Nanobody changes against an NfeD-like C-terminal domain

The binder, a nanobody, covered a mostly β-stranded surface with both hydrophobic and basic side chains, on an NfeD-like C-terminal domain-containing protein from an Acidobacteriota bacterium. All structures and binding outcomes here were computed rather than measured.

Target: MTTTKEIVPLHGTLRGEGRQRTCSVQATRSSMYEDESTVPVATAYSRCDIVDGDDFPEGDYELEFDGKKVLLTKKGGRYLIRE

Starting nanobody: QVQLVESGGGLVQPGGSLRLSCAASGSISFLSQTGWYRQAPGKQRELVAHIDFLGSTNYADSVKGRFTISRDNAKNTVYLQMNSLKPEDTAVYYCNEVRFVNFDDDSDDFTPYNSWGQGTQVTVSS

Backbone model:
Amino acid sequence: MTTTKEIVPLHGTLRGEGRQRTCSVQATRSSMYEDESTVPVATAYSRCDIVDGDDFPEGDYELEFDGKKVLLTKKGGRYLIRE
Amino acid sequence: QVQLVESGGGLVQPGGSLRLSCAASGSISFLSQTGWYRQAPGKQRELVAHIDFLGSTNYADSVKGRFTISRDNAKNTVYLQMNSLKPEDTAVYYCNEVRFVNFDDDSDDFTPYNSWGQGTQVTVSS
Repeated sequence: MTTTKEIVPLHGTLRGEGRQRTCSVQATRSSMYEDESTVPVATAYSRCDIVDGDDFPEGDYELEFDGKKVLLTKKGGRYLIRE
Repeated sequence: QVQLVESGGGLVQPGGSLRLSCAASGSISFLSQTGWYRQAPGKQRELVAHIDFLGSTNYADSVKGRFTISRDNAKNTVYLQMNSLKPEDTAVYYCNEVRFVNFDDDSDDFTPYNSWGQGTQVTVSS
């Protein structure tokens, strides 16, 4: 198994703690390959960094873009993906 | 837990089309990939197609150009449009979700967890 990572830039609406703003986001795409294959067996997003979200308070957030939603928790100054 | 329910299978003539649906009962995670596998009698389960959360797709060579995977996020549903069907496509088709968890933010190593639907039969026969 080999894993590669790639940054995918996007913009989304961050909502939470009584606030809402369109933010710049850097999503990390991880791709897993078996053996010598050039077609990944799996691709997923392992990180979601909110570039311009430093001034939001700690707490729970929803990031929305293109009809998709990602649940986040801001803790220790960082946005962590919440399941 | 995400529960996956497939529908849309059936009997179709060669050259025909079917559209499979995979409805998820829970929220689909940013850390997940949804796909379709198939298993014919006496064969191992094989990948057909998968789509990640942002819409990046991959297909098995045997279905490229004939099958299209897509997602409707509002309905938490993934579709497989199957065109130009052949007898060799006869199989039970399984919806699958692979969820990935980071157990270390800096790790290149993350663990896949699979969830499977119960399958829907597709039969291509005259």

Numbering runs sequentially along each chain, without an antibody scheme. Residues are the binder's unless marked as the target's.

Round 1. D52V+F53L+S56T altered CDR2, where D52 hydrogen-bonded to target Y45, F53 lay against target K68 and V70, and S56 grazed target R29 and Y45. Under these changes, predicted binding was worse, and the starting design remained the running best. The variant could not be placed reliably, leaving no single change to blame.

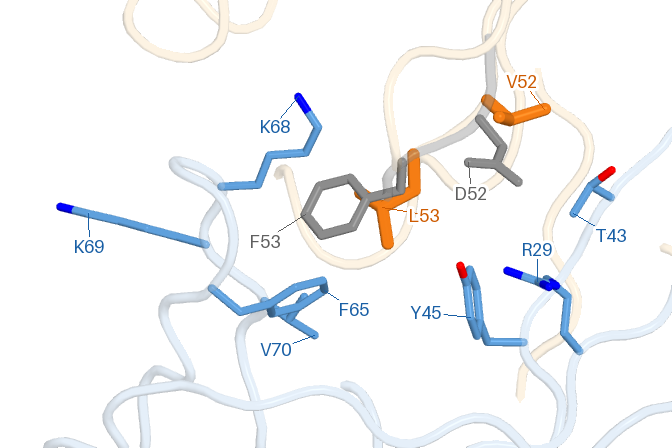
F53L and D52V near target Y45, K68 and V70, with old side chains gray, new ones orange and target residues blue. The close-ups each come from a single predicted structure, whose polar contacts are dashed; the text counts only contacts that most of the models share.

Round 2. L54Y replaced a CDR2 leucine nestled against target L10, Y45 and F65. The prediction was that it weakened binding, and it was dropped. No convincing pose emerged; perhaps this hydrophobic patch could not accommodate a larger, hydroxyl-bearing ring.

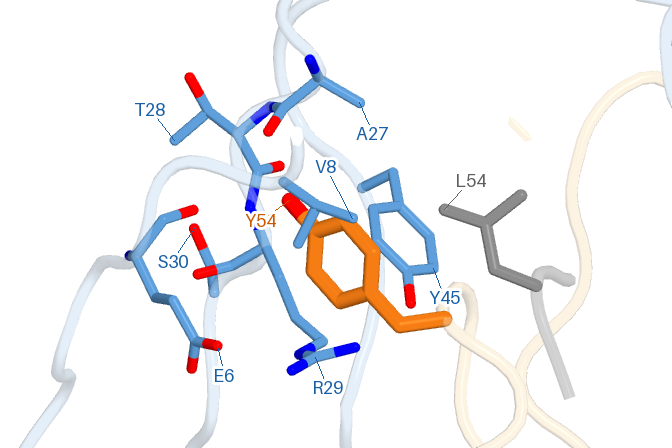
L54Y laid onto the earlier pose, with target V8, A27 and Y45.

Round 3. S56Y enlarged the serine that just reached target R29 and Y45. The modelled variant was seemingly a far stronger binder and became the running best. Y56 rested against target R29 and T43, probably covering surface that serine left open; aromatic rings pair well with arginine. In CDR3, F103 gained contact with target A44, while S107 lost its backbone hydrogen bond to target K5.

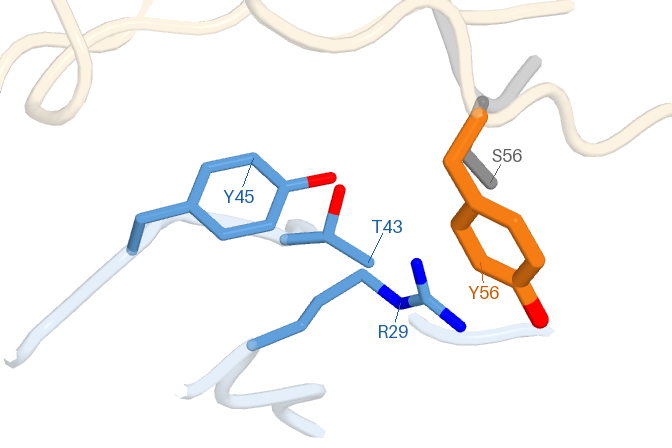
S56Y with target R29, T43 and Y45.

Round 4. L31R+V98T+P112L changed CDR1's L31, which touched target I81 and E83, and CDR3's V98 and P112, which had no steady contacts. Swapping these in left a stronger predicted binder, and all were carried forward. R31 kept leucine's contacts and added a salt bridge to target E83, L112 reached target M32, and T98 stayed free. Either new contact could have helped.

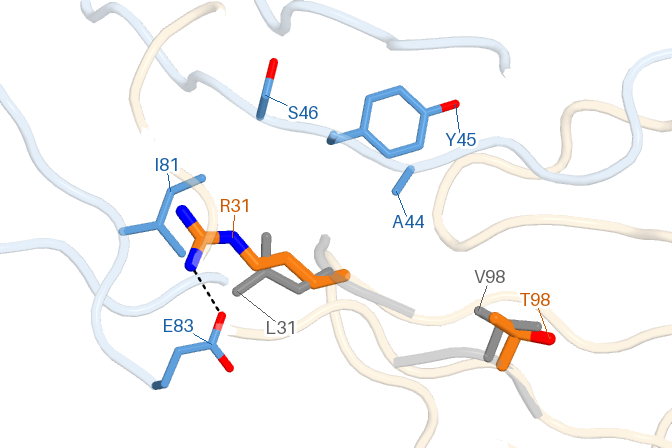
L31R and V98T with target S46, I81 and E83.

Round 5. F110Y added a hydroxyl to a CDR3 ring lying against target M32. With it in place, the modelled binder roughly matched the running best, so F110 stayed. Tyrosine made the same contact, and its hydroxyl apparently added little.

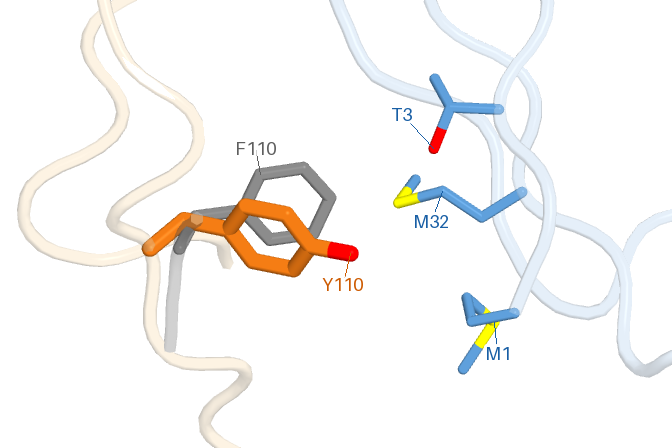
F110Y with target M1, T3 and M32.

Round 6. Q33F+H50S+D106E touched all three CDRs. Q33 hydrogen-bonded to the backbone of target V41 and T43, H50 to that of target P40, and D106 paired with target R47. Predicted binding was far worse, and the set was discarded. F33 lay along target V41 to T43 without those bonds, S50 lost contact, and E106 switched to target R78. D52's hydrogen bond and Y56's contact with target T43 also went. Losing the backbone bonds was a plausible cause, though not isolated.

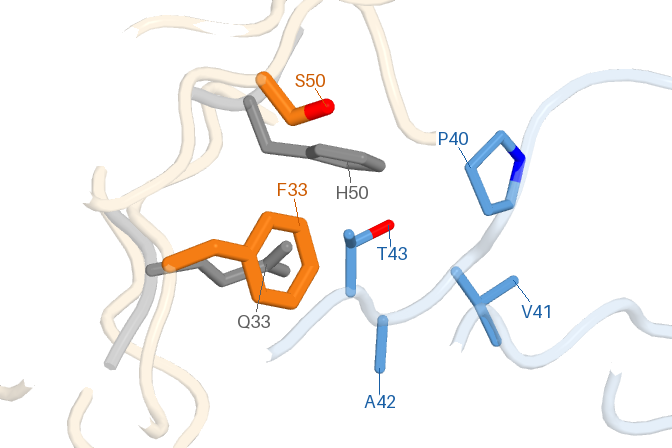
Q33F and H50S with target P40, V41, A42 and T43.

Round 7. D108I replaced a CDR3 aspartate salt-bridged to target K5. The model suggested binding was essentially unchanged, and D108 was retained. Isoleucine found no steady partner, and F100 lost contact with target T43. The bridge probably contributed little, as is common for solvent-exposed ion pairs.

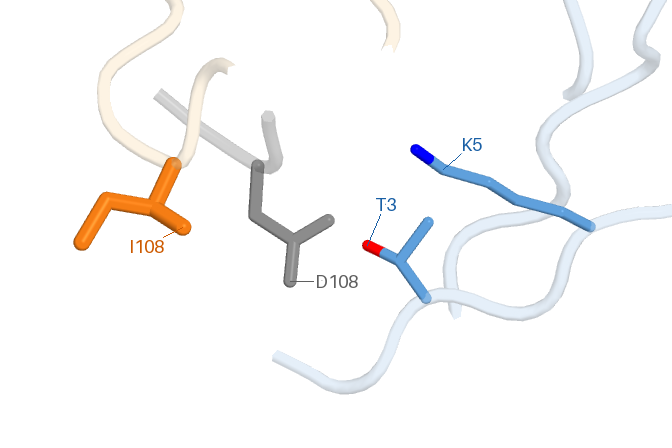
D108I with target T3 and K5.

Round 8. F53S+D105L+L112K replaced F53, against target Y45, K68 and V70; CDR3's D105, paired with target R47 and R78; and L112, against target M32. The variant was predicted to be a far weaker binder and was set aside. It had no dependable pose. Each change removed chemistry suited to its partners, so any could have contributed.

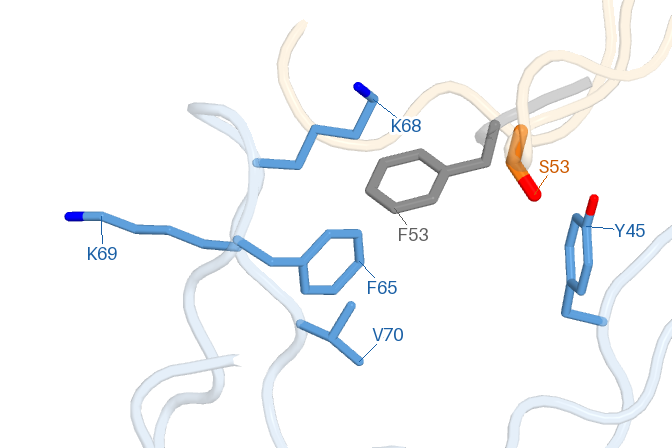
F53S laid onto the earlier pose, with target Y45, K68 and V70.

Round 9. D52K+F53Y+D105Q reversed the charge of D52, which hydrogen-bonded to target T43 and Y45, added a hydroxyl to F53 by target V70, and neutralized D105 by target R47 and R78. These swaps left a far weaker predicted binder, which was not kept. Its placement was uncertain. A lysine near target R29 might have been repelled, but the changes could not be separated.

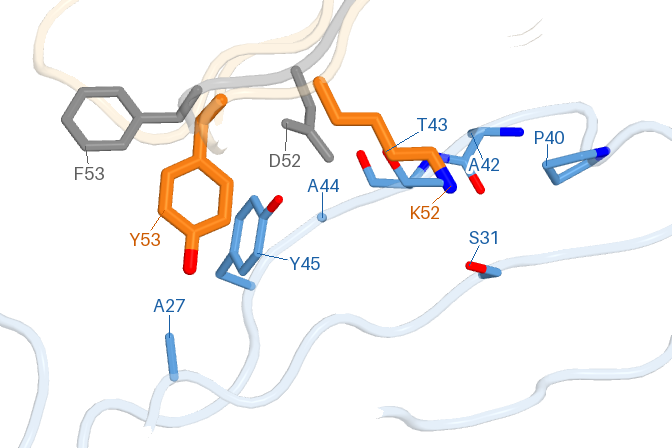
F53Y and D52K laid onto the earlier pose, with target T43, A44 and Y45.

Round 10. Y56A+N58S+F110V shrank the residues touching target R29 and T43, target P40, and target M32, respectively. In the model, this binder badly underperformed the running best and went no further. S58 and V110 kept their partners, and D52 gained a salt bridge to target R29, but A56 only brushed target R29 and Y45. Given round 3, losing the tyrosine was the likeliest cause.

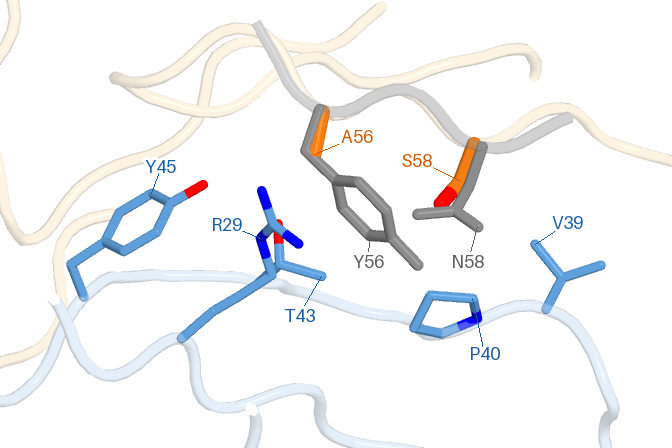
N58S and Y56A with target R29, P40 and T43.

Round 11. F53D put a carboxylate where the ring met target Y45, K68 and V70. Under this change, computed binding was far worse, so F53 stayed. No trustworthy pose was found. Despite target K68's positive charge, the site probably needed nonpolar bulk, which a lysine's long aliphatic stem can also pack against.

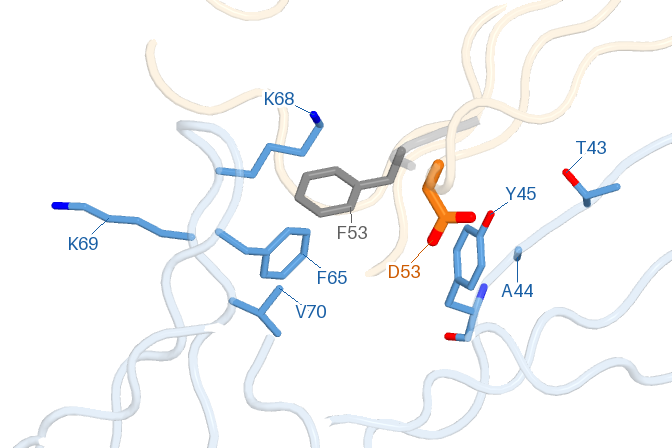
F53D laid onto the earlier pose, with target Y45, K68 and V70.

Round 12. D106Q neutralized the aspartate paired with target R47. The prediction was that it left binding about the same, and it was not adopted. Q106 made no lasting contact, and R31 stopped packing against target E83. Like D108's bridge, this one seemed dispensable.

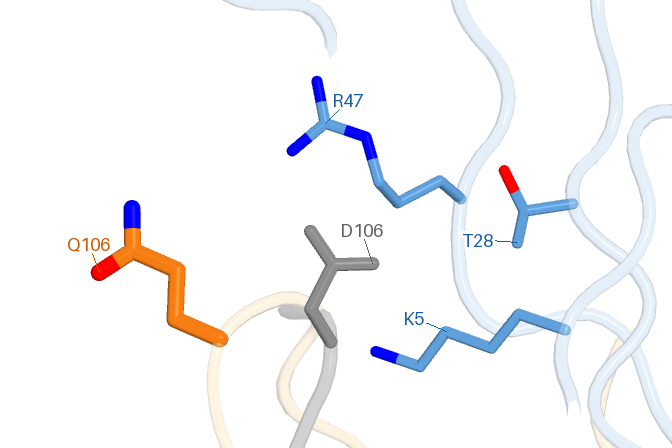
D106Q with target K5, T28 and R47.

Round 13. D52I replaced the aspartate hydrogen-bonded to target T43 and Y45. The modelled variant was seemingly a weaker binder, and D52 was kept. I52 touched target R29, T43, A44 and Y45, and F100 reached target S30, but D52's bonds disappeared, as did H50's to target P40. Extra packing apparently could not replace those polar links.

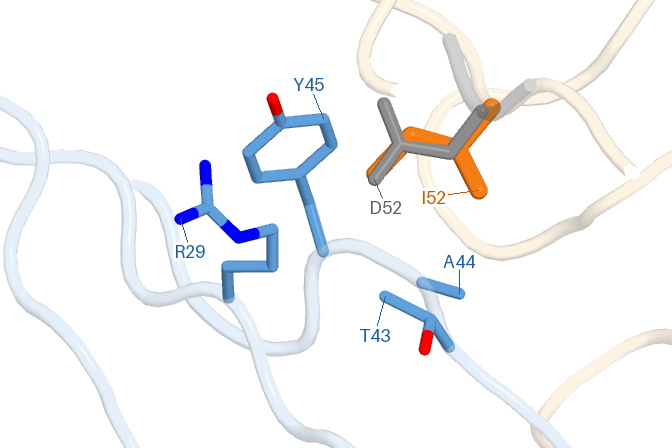
D52I with target R29, T43, A44 and Y45.

Round 14. F100L trimmed a CDR3 ring lying along target A42, T43 and A44. The swap gave a stronger predicted binder and a new running best. L100 touched target A44 and S46. R31 hydrogen-bonded to the backbone of target S46 while losing packing against target E83, F30 reached target R47, and T98 met target A42. The smaller side chain may have let its neighbours settle closer.

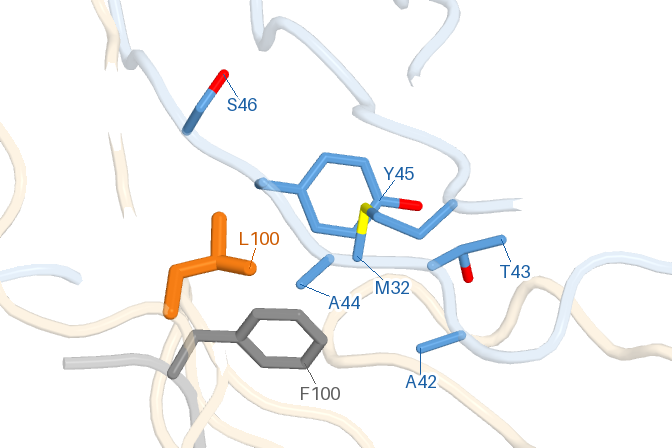
F100L with target A42, T43, A44 and S46.

Round 15. D52T+L54P+D108S altered D52, bonded to target T43 and Y45; L54, against target L10, Y45 and F65; and D108, now paired with target K5 and R47. The modelled binder fell far short of the running best and was discarded. It could not be positioned with confidence. Earlier rounds pointed toward the CDR2 changes, and proline may also have distorted that loop.

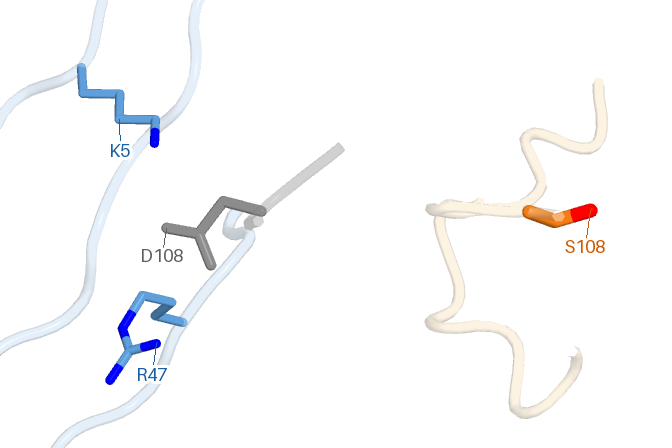
D108S laid onto the earlier pose, with target K5 and R47.

Round 16. F30L shortened a CDR1 residue that touched target A27, Y45, R47, C48, V70 and I81 and shared a backbone hydrogen bond with target Y45. Predicted binding was about the same, so F30 stayed. L30 kept that bond and the contacts with target Y45, C48, V70 and I81, though F110 lost target S30. Leucine seemed to cover the essential part of the patch.

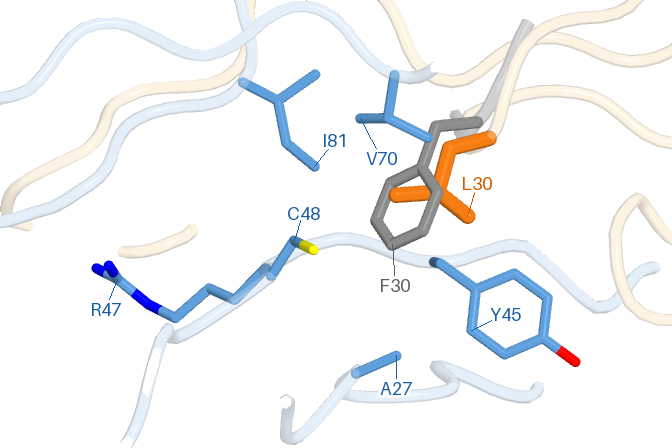
F30L with target Y45, C48, V70 and I81.

The best design came from round 14 and carried L31R+S56Y+V98T+F100L+P112L. Its interface was confidently modelled, and it was predicted to bind far better than the start.

Final nanobody: QVQLVESGGGLVQPGGSLRLSCAASGSISFRSQTGWYRQAPGKQRELVAHIDFLGYTNYADSVKGRFTISRDNAKNTVYLQMNSLKPEDTAVYYCNETRLVNFDDDSDDFTLYNSWGQGTQVTVSS

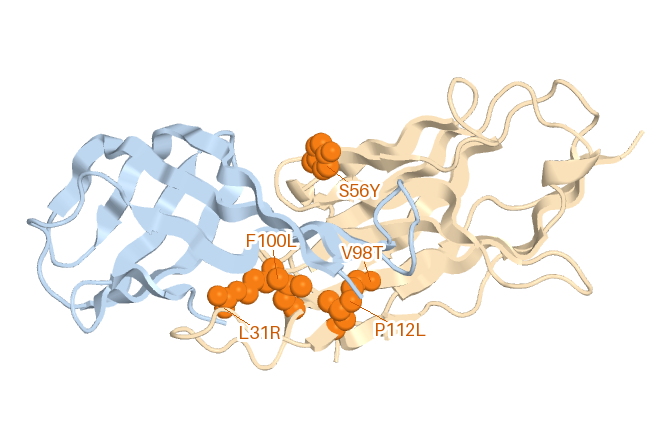
The final complex, target pale blue and binder pale orange, with side chains that differ from the start as orange spheres.

For this target, the predictions favored hydrophobic contact around target Y45: phenylalanine or leucine at binder position 30, phenylalanine at 53 and leucine at 54. They favored tyrosine at 56 against target R29 and T43, aspartate at 52 for hydrogen bonding, and leucine over phenylalanine at 100. Q33 and H50, which bonded to the target's backbone, looked worth keeping, and R31 and L112 looked useful, though none was tested alone. The salt bridges from D106 and D108 each seemed expendable, and position 110 accepted either phenylalanine or tyrosine. The predictions argued against aspartate at 53, tyrosine at 54, a small residue at 56, and trading D52's hydrogen bonds for hydrophobic bulk.